Biochemist: The target is the UPF0102 protein RT761_00070 from Atribacterota.

Target sequence: MESTSKRIGQMGEEIASRIVTRRGKMKIIERNYRSRIGEIDIIARDRNTLVFIEVKTRAVLNAGFPEDSVTQYKQEKIRKVALYYLMSHGYNPNSIVFRFDVVSITFTGNDFAHPSIKYYKNAF

Starting minibinder sequence: MTLKEKVEKALKNFLEKAEKYKKGGSKEEVLKAAEKLAFAMIDYEIDYGDTLEDFKKILELYKKILKEVNK

The predicted pose of the binder on its target:
Amino acid sequence: MESTSKRIGQMGEEIASRIVTRRGKMKIIERNYRSRIGEIDIIARDRNTLVFIEVKTRAVLNAGFPEDSVTQYKQEKIRKVALYYLMSHGYNPNSIVFRFDVVSITFTGNDFAHPSIKYYKNAF
Amino acid sequence: MTLKEKVEKALKNFLEKAEKYKKGGSKEEVLKAAEKLAFAMIDYEIDYGDTLEDFKKILELYKKILKEVNK
């Protein structure tokens, strides 16, 4: 039996992919990209733009708790992994259009069917 | 199948598994059915908002049953 924290994170990533495709109308290229230097949760294409997406998932007892931003350390790590991805796939980072988005998913109490979902375009 | 029909089907299955659980049935089956219901409702809300008739009632049932199963 998987831990509750791991299960909530998996639900969050699945919800994020559904938002990206259904509402964002983006094409997901890859989920859970792993490299020697780090990971990216979702890589998608929004028309001519590559979008690197960080998924934040949390569970709180009641609504109204402030969400945490993606830390500067995490932002820099994601930027480095994204550059590694571009170079290893033959993209020229100076000529390709790309951006970083964040999907924030909050479950309140036992309400896993109606999470609060916030999408931050160009979050960092 | 429409997203409304998917929610209705997932709800019926969830309630059936919950009744079996009360009679000594599998906790894991209730949790799996709950997950399917949750994603059906999320898909509906993504596309249409919470315009599904009885949306609040379904959500309250979902929360109540899961609270009892996870005691």
């Amino acid at each position: 039996m998987e831990s509750t924290s791991k299960r909530i994170g998996q639900m969050g990533e699945e919800i994020a992919s559904r938002i990206v495709t259904r509402r964002g109308k983006m094409k997901i290229i890859e989920r859970n990209y792993r490299s020697r230097i780090g990971e990216i949760d979702i890589i998608a294409r929004d028309r001519n733009t590559l979008v690197f997406i960080e998924v934040k998932t949390r569970a709180v007892l009641n609504a109204g708790f402030p969400e945490d931003s993606v830390t500067q350390y995490k932002q820099e790590k994601i930027r480095k992994v994204a550059l590694y991805y571009l170079m290893s796939h033959g993209y020229n980072p100076n000529s390709i259009v790309f951006r970083f988005d964040v999907v924030s998913i909050t479950f309140t109490g036992n309400d896993f069917a109606h999470p609060s979902i916030k999408y931050y375009k160009n979050a960092f | 199948m429409t997203l409304k029909e998917k929610v209705e089907k997932a709800l019926k299955n969830f309630l059936e598994k919950a009744e079996k659980y009360k009679k000594g049935g599998s906790k894991e089956e209730v949790l799996k059915a709950a997950e399917k219901l949750a994603f059906a409702m999320i898909d509906y809300e993504i596309d249409y908002g919470d315009t599904l008739e009885d949306f609040k009632k379904i959500l309250e049932l979902y929360k109540k049953i899961l609270k009892e199963v996870n005691k």

Structural biologist: All the structures and binding effects here are computed estimates that only experiments could confirm.

Biochemist: What happens with L59H and L66M together in the binder's third helix?

Structural biologist: This design is predicted to bind more tightly and becomes the template for further changes. Leu59 rests against the target's Asp111, Ala113 and His114. Histidine keeps the latter two contacts and hydrogen-bonds to Asp111, which binder Tyr62 now also touches. Neither leucine nor methionine at position 66 makes lasting contact with the target. The hydrogen bond is a plausible contributor, but the two changes cannot be separated.

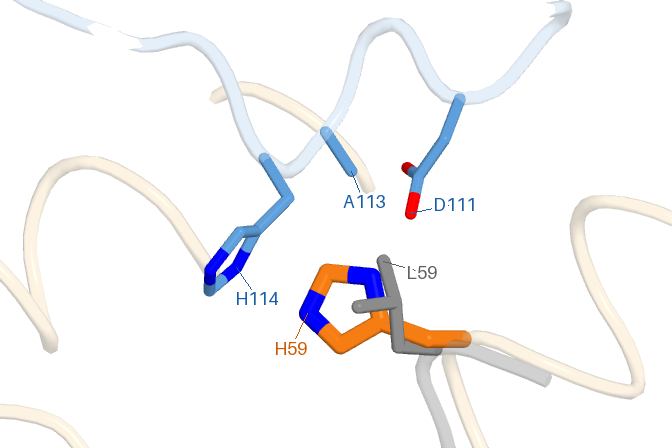
L59H, with the old side chain in gray, the new one in orange, and target Asp111, Ala113 and His114 in blue. In every panel, a dashed line is a polar contact in that particular model; a bond that most other predictions lack is treated as absent in the text.

Biochemist: How about D47R in the second helix with Y62Q in the third?

Structural biologist: The pair is predicted to be very damaging, so it is dropped. In the template, Asp47 forms a salt bridge with target Arg22, and Tyr62 lies against target Asp111. The variant has no reliable bound arrangement. Repulsion between arginines, loss of the aromatic ring, or both could be responsible.

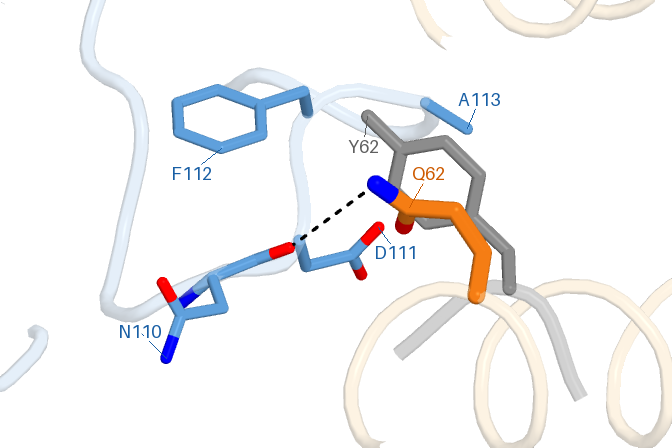
Y62Q beside target Asn110, Asp111, Phe112 and Ala113.

Biochemist: What does F39D do in the second helix?

Structural biologist: That design is predicted to bind far more weakly. Phe39 sits against Met11, Glu14, Ile15 and Arg18 on a target helix, whereas the aspartate variant cannot be placed with confidence. A short, charged side chain presumably covers this partly hydrophobic patch poorly, and it may also repel Glu14.

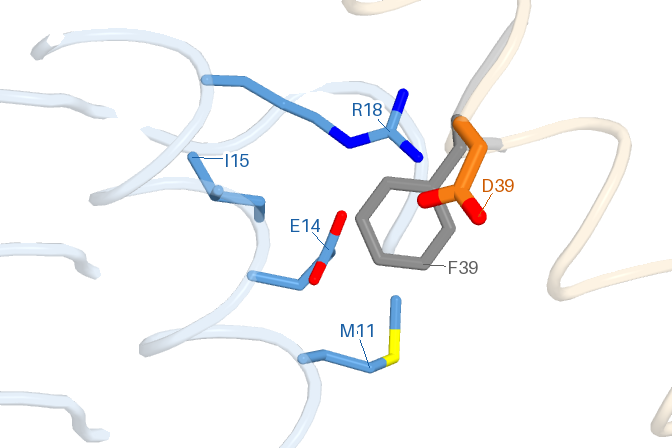
F39D laid onto the earlier design's pose, with target Met11, Glu14, Ile15 and Arg18.

Biochemist: And Y62M on its own?

Structural biologist: It is predicted to bind worse, so tyrosine stays. Tyr62 meets Asp111 in a target loop, but with methionine the binder's position is too uncertain to describe new contacts. My inference is that a flexible hydrophobic chain cannot replace the tyrosine's rigid ring and hydroxyl.

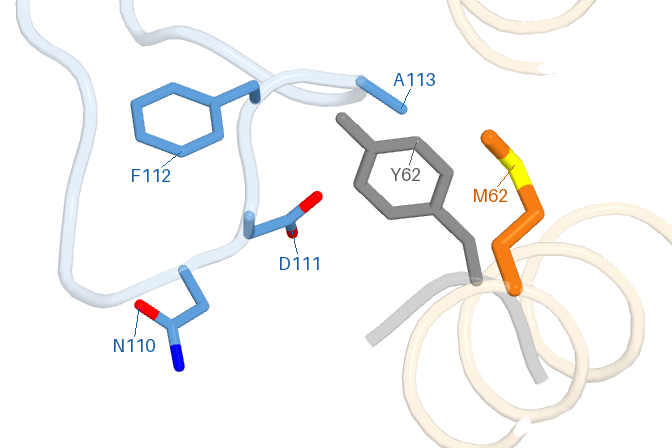
Y62M near target Asn110, Asp111, Phe112 and Ala113.

Biochemist: Back at position 59, what comes of H59Q?

Structural biologist: The design is predicted to bind more weakly, and histidine is retained. Glutamine preserves the hydrogen bond to target Asp111 but gives up the packing against Ala113 and His114. That suggests the hydrogen bond is only part of the job, and the ring's fit against the loop matters too.

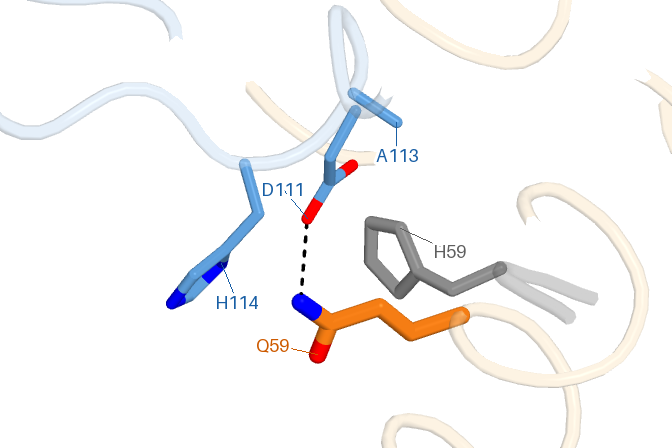
H59Q with target Asp111, Ala113 and His114.

Biochemist: What about L3V in the first helix?

Structural biologist: It is predicted to be tolerated, with no real gain, so the template stands. Both leucine and the shorter valine only graze target Arg22, which fits a peripheral position. Binder Tyr62 loses its contact with target Asp111 at no evident cost.

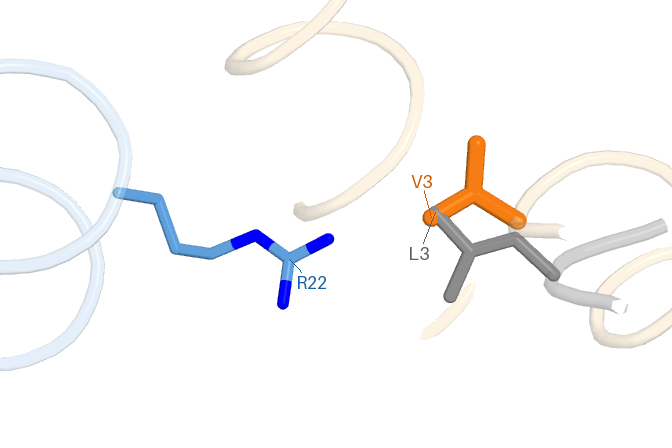
L3V next to target Arg22.

Biochemist: How does I46E fare in the second helix?

Structural biologist: This change is predicted to be damaging and is not kept. Ile46 nestles among the target's Arg18, Ile19 and Arg22. Glutamate still touches Ile19 and adds a salt bridge to Arg23, while binder Leu31 and Glu35 pick up contacts with target Arg7 and Met11. These apparently fail to repay the lost packing. Arginine has a long hydrocarbon stem, so a site lined with arginines can still suit a nonpolar partner.

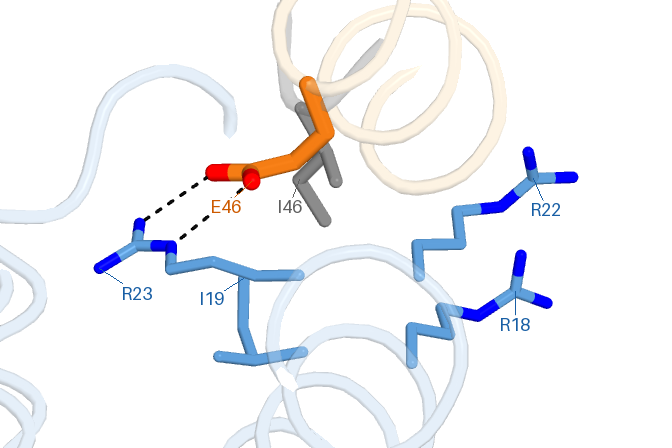
I46E among target Arg18, Ile19, Arg22 and Arg23.

Biochemist: Suppose D43E in the second helix is combined with K63H in the third?

Structural biologist: The combination is predicted to bind much worse, and neither change is adopted. Asp43 forms salt bridges with target Arg18 and Arg22, while Lys63 leans on target Asp111. No dependable complex emerges for the variant. Glutamate keeps the charge but extends its reach, and histidine is shorter than lysine and mostly neutral, so either could upset the fit.

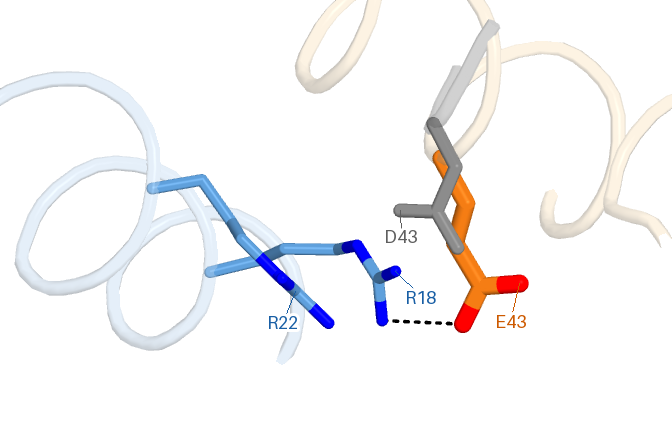
D43E facing target Arg18 and Arg22.

Biochemist: What is the effect of K32Q, early in the second helix?

Structural biologist: It is predicted to be neutral, leaving the template as it is. Neither lysine nor glutamine engages the target consistently, so this charge seems to matter little. Binder Leu52 gains a contact with target His114 without shifting the outcome.

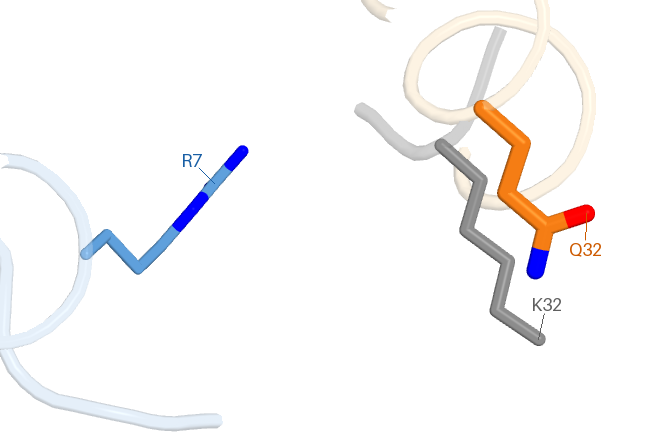
K32Q shown with target Arg7.

Biochemist: And F39S?

Structural biologist: Serine is predicted to be severely damaging. It removes the ring that covers target Met11, Glu14, Ile15 and Arg18, and leaves no convincing binding mode. Since uncharged serine fares badly as well as aspartate, the likely common cause is the loss of a large hydrophobic side chain. Phe39 stays.

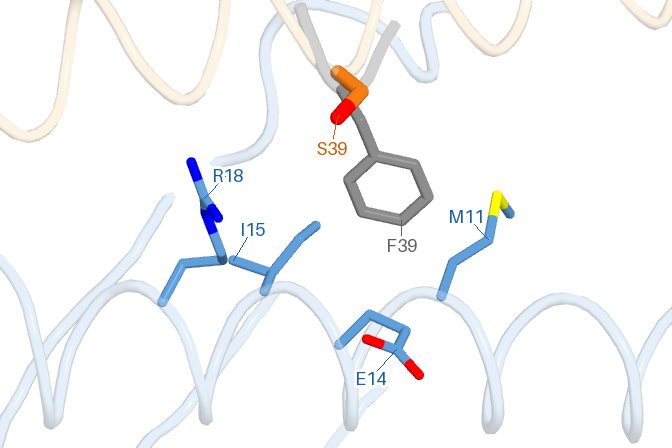
F39S with target Met11, Glu14, Ile15 and Arg18.

Biochemist: What happens with K63L?

Structural biologist: It is predicted to be advantageous and joins the template. Leucine lies against target Asp111, as lysine does, although it has no positive charge. Binder Tyr62 trades its packing on Asp111 for a hydrogen bond to the backbone of target Phe112. Binder Leu3 also settles against target Arg22, while His59 loses touch with target Ala113. The benefit may come from a better seating of the third helix against the loop.

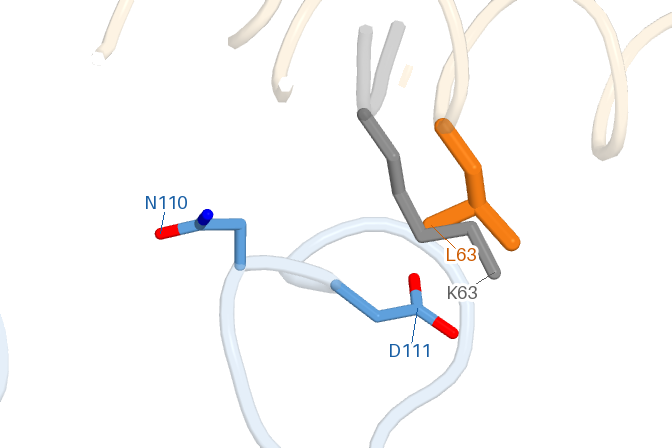
K63L beside target Asn110 and Asp111.

Biochemist: On that template, what does E35Y do in the second helix?

Structural biologist: The design is predicted to bind much more weakly and is set aside. Glu35 makes a salt bridge with target Arg7, which tyrosine replaces with packing against Arg7 and Phe112. Farther along, binder Leu3 and Asp43 lose packing with target Arg22, and Ile46 with target Arg23. The missing charge pair, or a shift caused by the bulky ring, could explain the result.

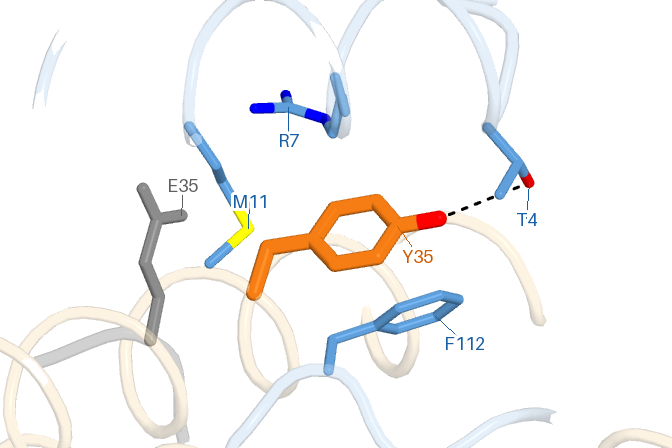
E35Y with target Thr4, Arg7, Met11 and Phe112.

Biochemist: How about I46F?

Structural biologist: It is predicted to bind far worse, so isoleucine remains. In this template, Ile46 touches target Arg18, Ile19, Arg22 and Arg23, with a backbone hydrogen bond to Arg23. Phenylalanine keeps those neighbors and reaches target Ile117, but the hydrogen bond disappears, as does binder Leu3's contact with Arg22. Elsewhere, binder Glu28, Glu35 and Met66 gain contacts with target Arg7, Met11 and Phe112, respectively. The contacts do not readily explain so large a setback, though the ring may be too bulky here.

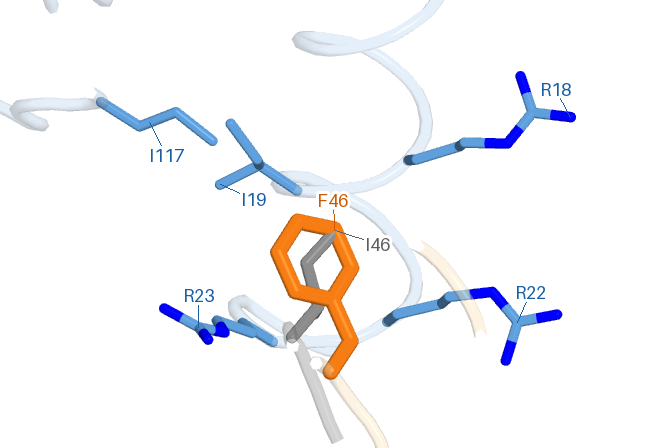
I46F among target Arg18, Ile19, Arg22, Arg23 and Ile117.

Biochemist: What follows from H59E?

Structural biologist: That change is predicted to be highly damaging and is discarded. His59 hydrogen-bonds to target Asp111 and fits against both it and His114. With glutamate, the way the binder docks is unresolved. A carboxylate lacks the ring, normally cannot donate that hydrogen bond, and would probably repel Asp111.

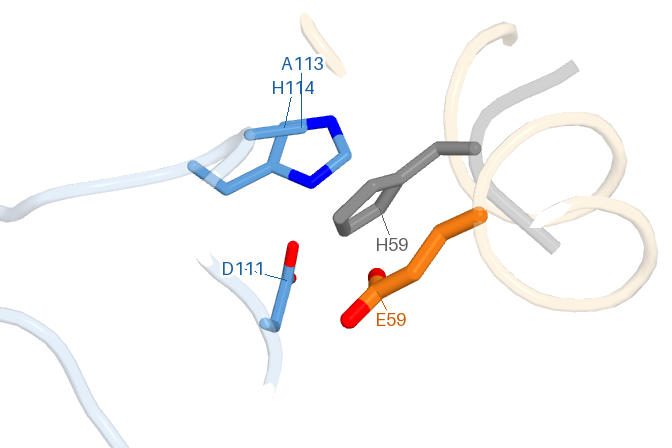
H59E near target Asp111, Ala113 and His114.

Biochemist: And L37F in the second helix?

Structural biologist: This design is predicted to bind better and becomes the template. Leu37 has no persistent target contact, and phenylalanine only brushes target Ala113. Binder Asp50 gains a hydrogen bond to target His114, while binder Leu3, Ile42 and Ile46 lose packing with target Arg22, Ala113 and Arg23, respectively. No clear explanation emerges, so the effect may be indirect, perhaps through the packing of the binder's own helices.

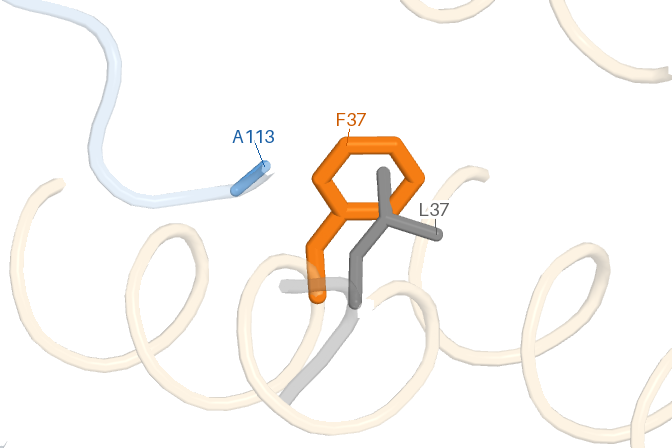
L37F shown with target Ala113.

Biochemist: What about M41F, one helical turn along?

Structural biologist: It is predicted to bind more tightly, and the change is carried forward. Both methionine and phenylalanine contact target Ala113. With the ring in place, binder Ile42 regains Ala113, and Phe55 takes over from Leu52 against target His114. A stiffer hydrophobic side chain may shape a better surface for this loop.

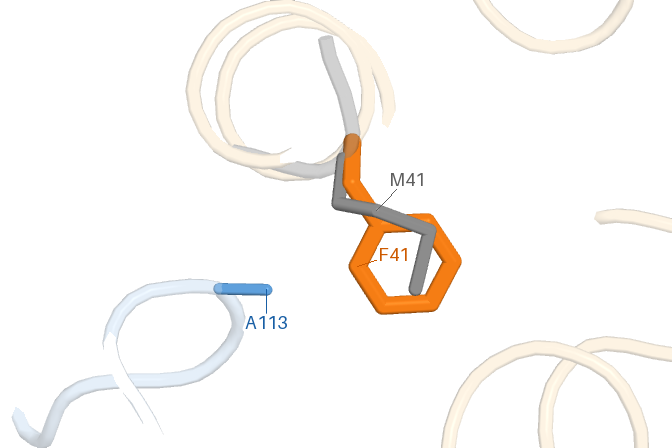
M41F beside target Ala113.

Biochemist: How does D43E fare alone on this template?

Structural biologist: It is predicted to bind worse, so aspartate stays. Asp43 lies against target Arg18 and Arg22 and forms a salt bridge with Arg18, whereas glutamate keeps only the Arg18 interactions. Binder Phe39, Ile46 and Phe55 also lose packing with target Arg18, Arg22 and His114, respectively. New contacts from binder Glu45 to target Arg23, and from Asp47 to Arg18 and Arg22, do not appear to compensate. With the charge unchanged, the extra length is the likely problem.

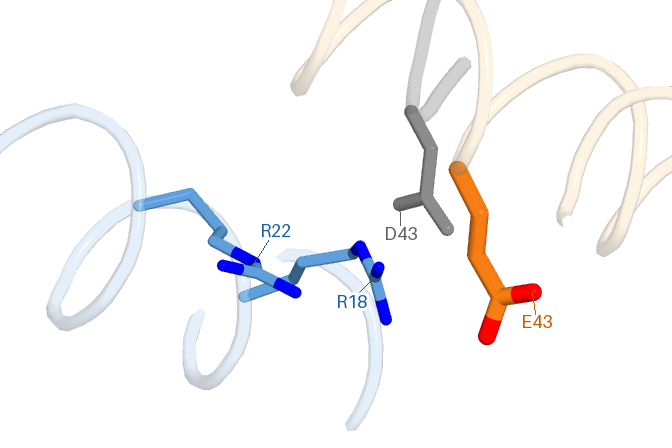
D43E with target Arg18 and Arg22.

Biochemist: Which design comes out best overall?

Structural biologist: The one carrying L37F, M41F, L59H, K63L and L66M. It is predicted to bind far better than the starting design, and its interface is modelled with confidence.

Final sequence: MTLKEKVEKALKNFLEKAEKYKKGGSKEEVLKAAEKFAFAFIDYEIDYGDTLEDFKKIHELYLKIMKEVNK

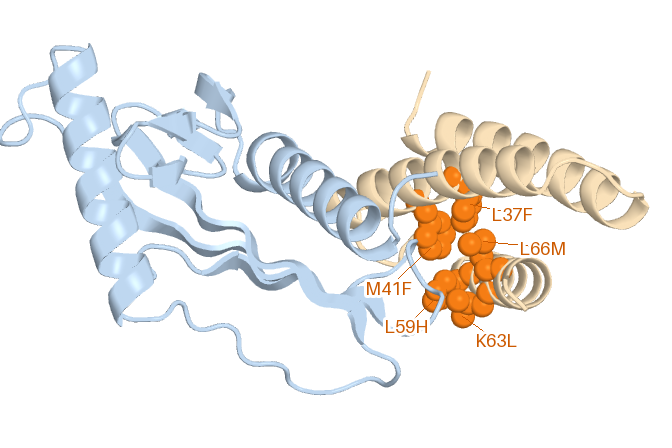
The whole final complex, with the target in pale blue, the binder in pale orange, and side chains that differ from the start as orange spheres.

Biochemist: So what does this target want from a binder?

Structural biologist: Along the target helix, the predictions favor a hydrophobic center flanked by acids. The binder's large Phe39 covers target Met11 and Ile15, Ile42 spans Ile15 and the loop, and compact Ile46 fits beside Ile19. Short Asp43 pairs with target Arg18, Asp47 pairs with Arg22, and glutamate is preferred to tyrosine at binder position 35.

At the target loop from Asp111 to His114, they favor binder rings that both pack and hydrogen-bond, namely His59 and Tyr62. Hydrophobic Phe41, Phe55 and Leu63 support them, with Phe37 at the margin and Glu45 hydrogen-bonding to target His114.

On the binder, the predictions argue against small polar residues at 39, glutamate or phenylalanine at 46, a longer acid at 43, glutamine or glutamate at 59, and methionine at 62. Extra contacts alone do not ensure tighter predicted binding, and each side chain's size and shape seem to count as much as its charge.